The target is a DUF3768 domain-containing protein from Maricaulis.

Target sequence: MSPRLSRSERIAKLNDQLRARVGLPVFLGANEPDLGMVIMTRGVTSLTPEQILEAWMQVRRFSDFSDGNNPYGERDFGGFSIEGVGRVFWKIDYYADSTCSAGSEDPADPARSYRVLTIMLADEY

Starting nanobody binder, numbered sequentially along the chain: QVQLQESGGGLVQAGGSLRLTCALSERDFRISSLGWFRQPPGKEREFVASLNLITGITHYTDSVKGRFTISRDNAENTLYLQMNSLKTEDTAVYYCAAKLRSGGWTSEYYDYWGQGTQVTVSS

Predicted structure:
């Protein structure tokens, strides 16, 4: 039997796909749907280039999900520390389209959702 | 766990203004959004406004756009709802709420709720 993926796992896989692109060059070799965009807050853009590169890498590689930070199984939030900076968070939000004027009614469908992944400092929260 | 406490409700004449306050008892970095809901007399609770704590993006139900403003004081861990040009239809118990999940705007997506504060708009 091949069980279907749960709705939460379908959402989580799309989140993983967007997260995997953070800070990488434009040369992706596939026709991929426009999943959304990545933004950095003022605090993050003010870090050194080396610190920003580390933040991007830690977002791409983040795997420390628990019931506490991932209660719905969507893998849409995480945090880590950077030496000299402190705590950094990332979060994915789902909108109906790129205007971000309304939330998505179906985040499991990439044609009906537009993601915004935000990287921010804890002290901006 | 975080607790939410609304204040600032009361009786006001139509055309007037009120500012609601919601104090959060602690910081919980898992919270993605804060919102305001209201329950008019004899009706179900309905969405009013939300603020994404990370992106700063706001949403409003159509009936309050241009009249209500949601905002936050990060230092005081406090959410506000500025209500201007009030109408008798705005009479309701107002609740603040917090959600952990990224999607959704209806009440079922919100995890933590305050006790509510009464707003009565007289004509």

All structures here are computed models, so every effect on binding is a prediction rather than a measurement.

## Design 1: S32V

For the S32V variant, predicted affinity declines sharply relative to the starting binder, which remains the current lead. In CDR1, S32 rests against target K91. Valine replaces its hydroxyl with a branched hydrocarbon, and the complex can no longer be modelled reliably. A small polar group may be better suited to the space beside this lysine.

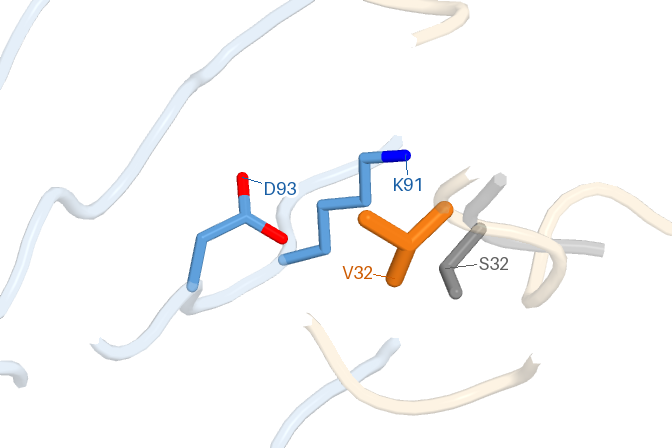
S32V near target K91 and D93, with the old side chain in gray, the new one in orange and target residues in blue. Here and below, any dashes link polar atoms that lie close in one sampled model; some don't hold up in repeat predictions, and the text doesn't count them.

## Design 2: R101L

Compared with the current lead, R101L is predicted to bind far less well. Binder R101, in CDR3, lies against target Y72, and arginine's long, positively charged side chain is a natural partner for an aromatic ring. Leucine is shorter and uncharged, and gives no dependable binding geometry.

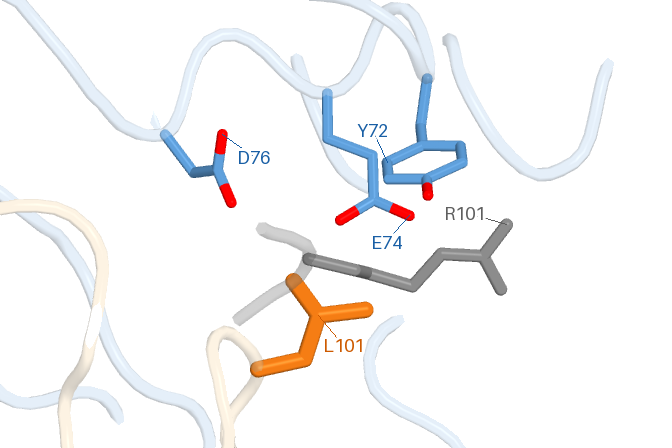
R101L with target Y72, E74 and D76.

## Design 3: D111L

Here D111L is examined, and predicted binding is greatly diminished by it. The CDR3 residue D111 forms a hydrogen bond with target Y72. Leucine has a similar shape but cannot accept such a bond, which may be why the binder's placement becomes uncertain.

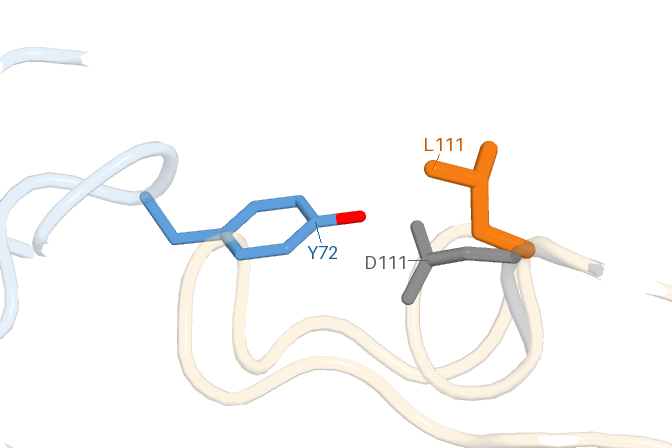
D111L laid onto the earlier design's pose, beside target Y72.

## Design 4: D111I

With D111I, computed affinity drops steeply. Isoleucine also removes the carboxylate that engages target Y72, and no reliable complex emerges. Moving the hydrocarbon branch closer to the backbone appears to be no remedy for the missing polar group.

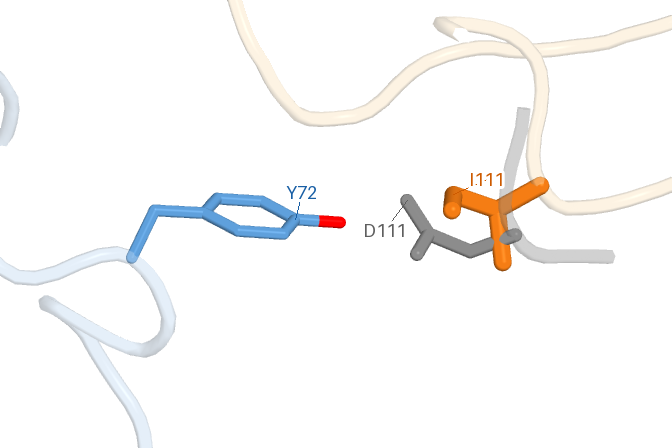
D111I beside target Y72.

## Design 5: D111Y

D111Y is predicted to fall far behind the current lead. Tyrosine could in principle stack with target Y72 or bond to it, yet the model settles on no trustworthy arrangement. The substitutions at this position together suggest a need for aspartate's compact, charged acceptor.

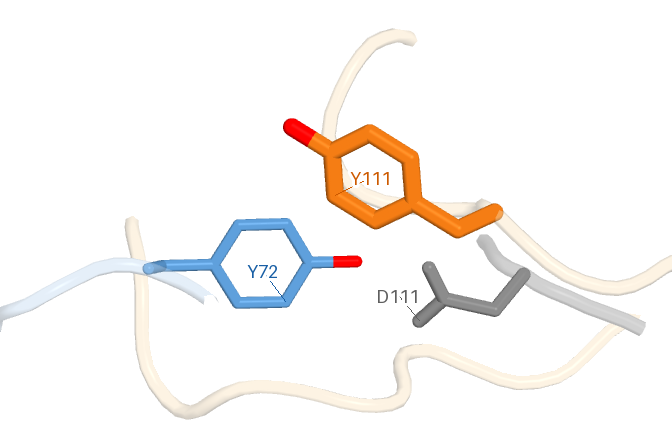
D111Y beside target Y72.

## Design 6: D28K

This design reverses a CDR1 charge with D28K, and predicted binding is weakened. D28 makes a backbone hydrogen bond to the target's terminal Y125, whereas K28 only grazes that residue. In CDR2, binder H59 also loses its bond to the backbone of target A102. Since lysine has the same backbone atoms, the effect is probably indirect, perhaps a shift in how the binder sits.

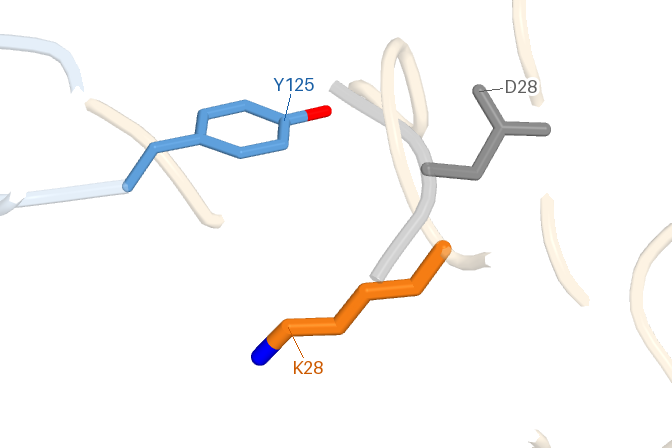
D28K near target Y125.

## Design 7: R101M

For the R101M variant, predicted affinity declines markedly. Methionine retains much of arginine's length and flexibility, but the contact with target Y72 gives way to an uncertain docking. A long chain alone seems insufficient, pointing to a role for arginine's charged tip.

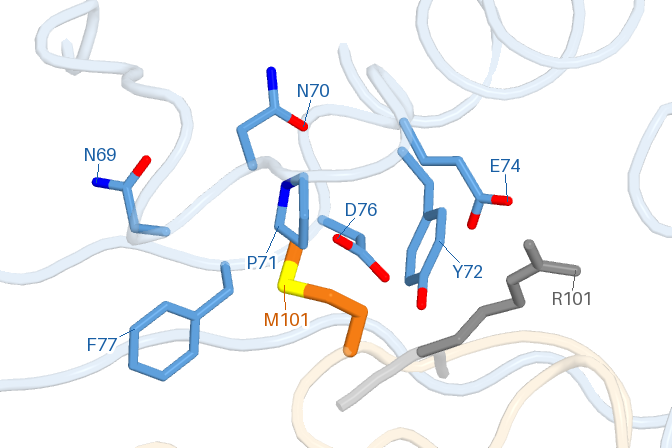
R101M with target N69, N70, P71, Y72, E74, D76 and F77.

## Design 8: I54T

Against the current lead, I54T is predicted to bind far better, and it is carried forward. In CDR2, I54 sits against K91, T118 and M120 on the target's strands. Threonine keeps these contacts and adds a hydrogen bond to target D93. The gain plausibly comes from offering that carboxylate a hydroxyl while preserving the branched shape.

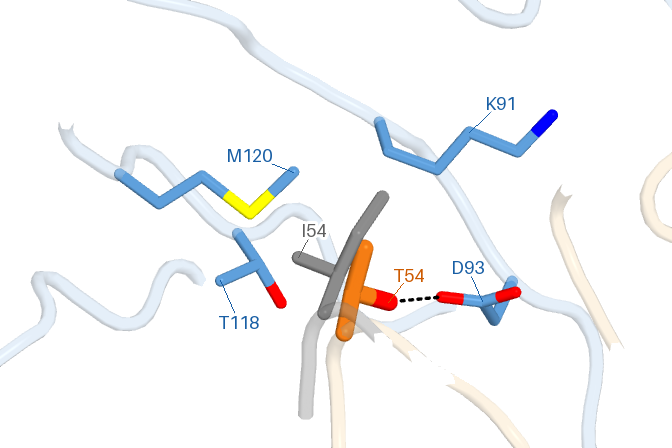
I54T with target K91, D93, T118 and M120.

## Design 9: S102Y

Here S102Y is added to the I54T lead, and modelled binding is severely reduced. Binder S102, in CDR3, hydrogen-bonds to target D76 and the backbone of I92, and fits against D76 and Y94. Tyrosine yields no reliable complex. Its hydroxyl lies beyond a bulky ring, probably too far out to reproduce serine's bonds.

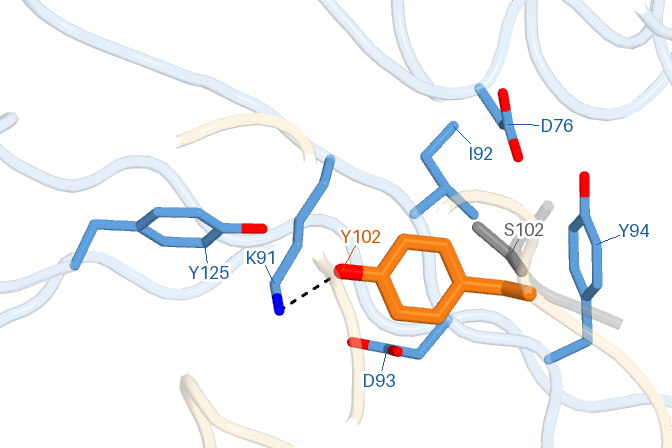
S102Y with target D76, K91, I92, D93, Y94 and Y125.

## Design 10: R101D

For R101D, predicted affinity falls steeply. Aspartate replaces the arginine on target Y72 with a short, negative side chain, leaving the binding geometry unresolved. With leucine and methionine also faring poorly, positive charge may be the common requirement, consistent with the nearby acidic target residues E74 and D76.

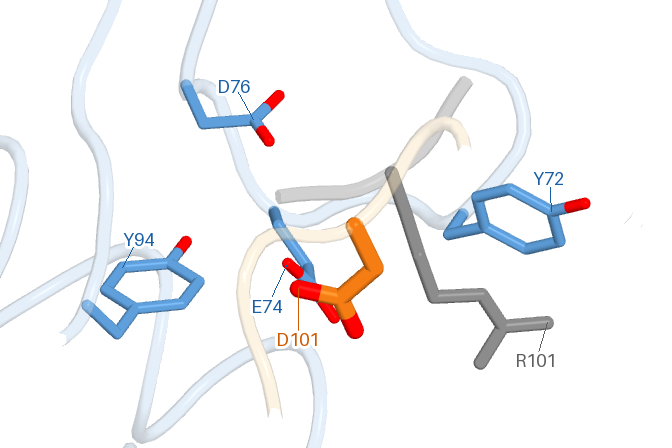
R101D with target Y72, E74, D76 and Y94.

## Design 11: S102N

S102N is predicted to be far weaker than the current lead. Asparagine is polar and only modestly larger than serine, yet the bonds to target D76 and I92 are replaced by no dependable arrangement. As with tyrosine, the likely difficulty is fitting a longer side chain into a closely bonded site.

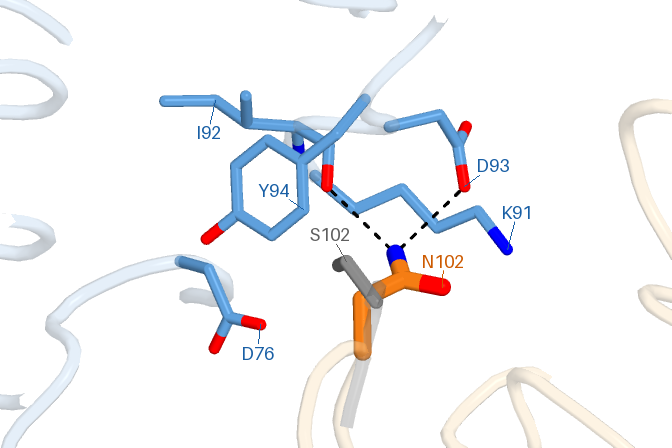
S102N with target D76, K91, I92, D93 and Y94.

## Design 12: S32T

The mutation examined here is S32T, and it lowers predicted binding. In the current lead, S32 only brushes target K91 and D93, and threonine does the same. However, binder R27 loses its hydrogen bond to the backbone of target Y125. Threonine and valine both branch next to the backbone, which may disturb CDR1 even when the hydroxyl is retained.

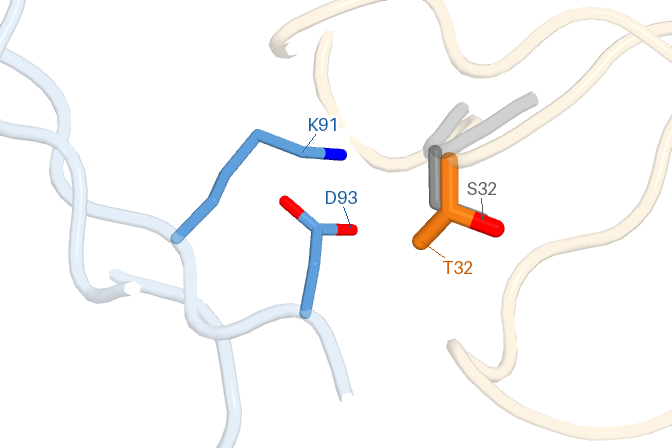
S32T near target K91 and D93.

## Design 13: T54F

For the T54F variant, predicted affinity improves greatly, making it the current lead. Phenylalanine gives up threonine's bond to target D93, keeps the contacts with K91, T118 and M120, and reaches the target's aromatic F77 and Y125. Binder T55 also comes to rest on target V116. Position 54 thus seems able to benefit in different ways, with broad aromatic packing outweighing the polar bond.

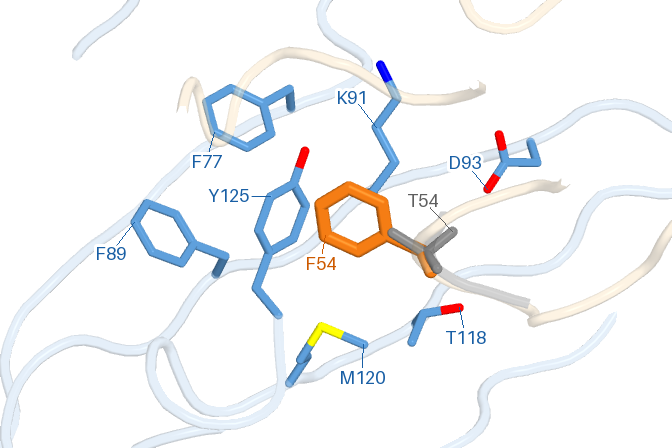
T54F with target F77, F89, K91, D93, T118, M120 and Y125.

## Design 14: F29G

F29G is predicted to be about equivalent to the current lead and is not carried forward. In CDR1, F29 covers target F89, A122 and Y125, whereas glycine only skims F77, F89 and Y125. Binder F54 gains contact with target F89 and binder T55 with D93, while binder S102 no longer packs against D76. The new contacts may compensate for the missing ring.

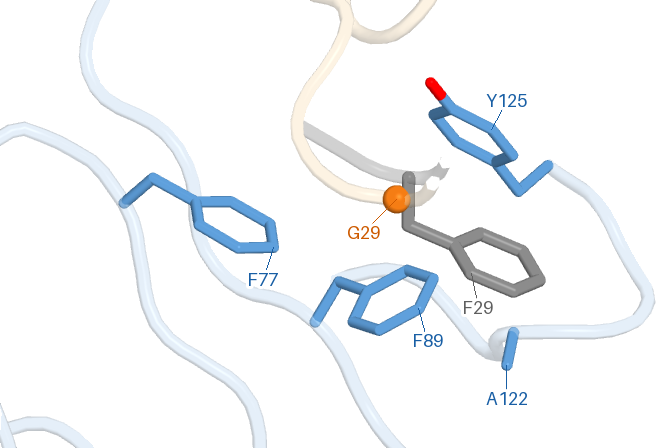
F29G with target F77, F89, A122 and Y125.

## Design 15: F29L

Here F29L is examined, and computed binding is diminished by it. Leucine touches the same target residues as phenylalanine: F89, A122 and Y125. The contacts therefore do not explain the decline, and the tolerance of glycine argues against a simple need for bulk.

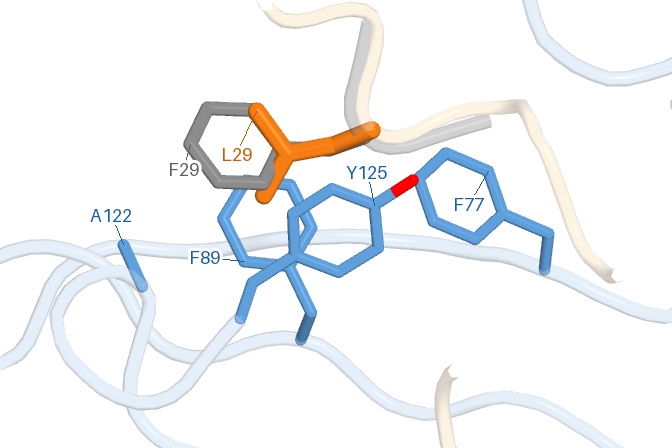
F29L with target F77, F89, A122 and Y125.

## Design 16: N52I

With N52I, predicted affinity declines. The CDR2 asparagine hydrogen-bonds to target D93, while isoleucine merely rests against D93 and Y95. Binder F54 gains contact with target F89, but binder T55 loses its packing on Y95 and V116, and binder I57 its packing on C100. Placing hydrocarbon against the carboxylate probably costs both the bond and the fit of the surrounding loop.

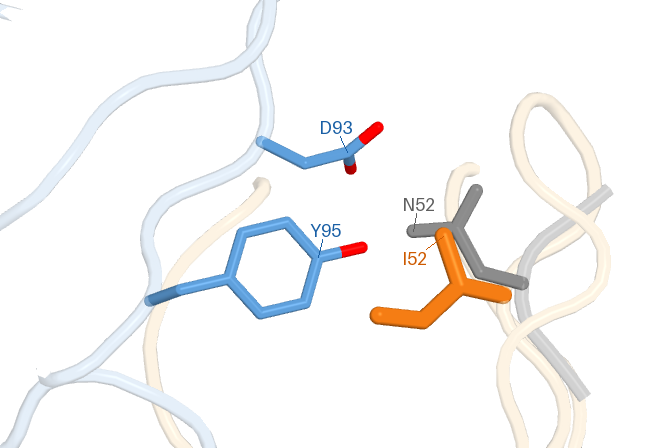
N52I with target D93 and Y95.

## Design 17: F54L

Relative to the current lead, F54L is predicted to bind far less well. Leucine keeps target T118, M120 and Y125 but loses F77 and K91. Binder T55 also stops packing against target Y95 and V116, and binder S102 against D76. Like the original isoleucine, leucine offers neither a hydroxyl nor a ring, suggesting that hydrophobicity alone is not enough.

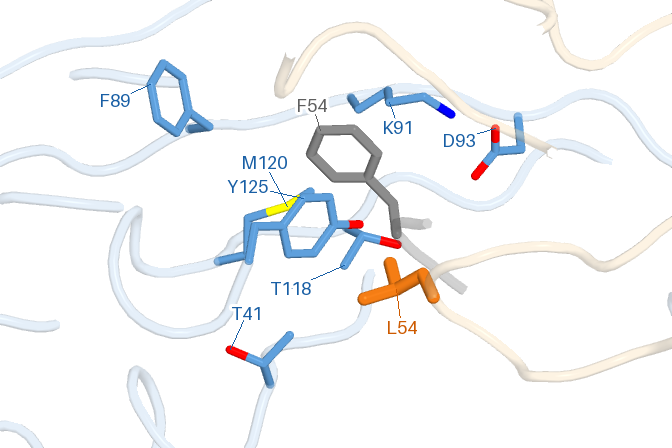
F54L with target T41, F89, K91, D93, T118, M120 and Y125.

## What the target favors

The best design overall is design 13, which differs from the start only by I54F, reached through threonine. It is predicted to bind far better than the starting nanobody, with a confidently modelled interface.

Final sequence: QVQLQESGGGLVQAGGSLRLTCALSERDFRISSLGWFRQPPGKEREFVASLNLFTGITHYTDSVKGRFTISRDNAENTLYLQMNSLKTEDTAVYYCAAKLRSGGWTSEYYDYWGQGTQVTVSS

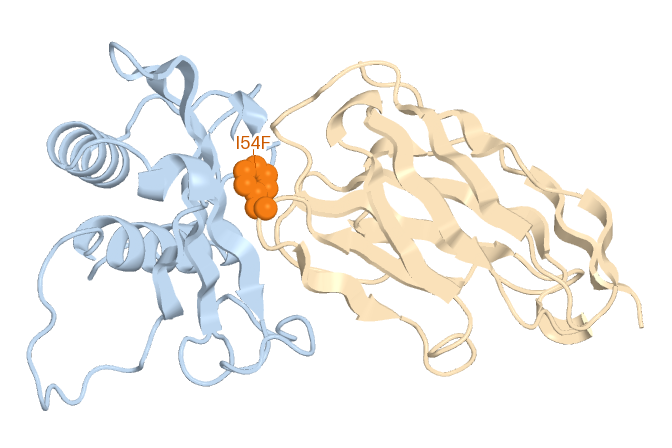
The final complex, with the target in pale blue, the binder in pale orange and the I54F side chain as orange spheres.

The predictions favor an aromatic ring at binder position 54, spanning target F77, K91, T118, M120 and Y125. Around it they favor specific polar partners: N52 as a hydrogen-bonding group for target D93, the small hydroxyl of S102 for target D76, K91 and the I92 backbone, and the positive R101 and negative D111 at target Y72.

In CDR1, the models prefer aspartate to lysine at 28 and an unbranched serine at 32, while the loop holds target Y125 through backbone hydrogen bonds. Position 29 accepts phenylalanine or glycine more readily than leucine. Binder T55, I57 and H59 extend the modelled interface over target Y95 and residues 100 to 102, although their side chains are not varied here.

The changes to avoid, on these predictions, are aliphatic residues at 52 or 54, larger side chains at 32 or 102, and loss of the charges at 101 and 111.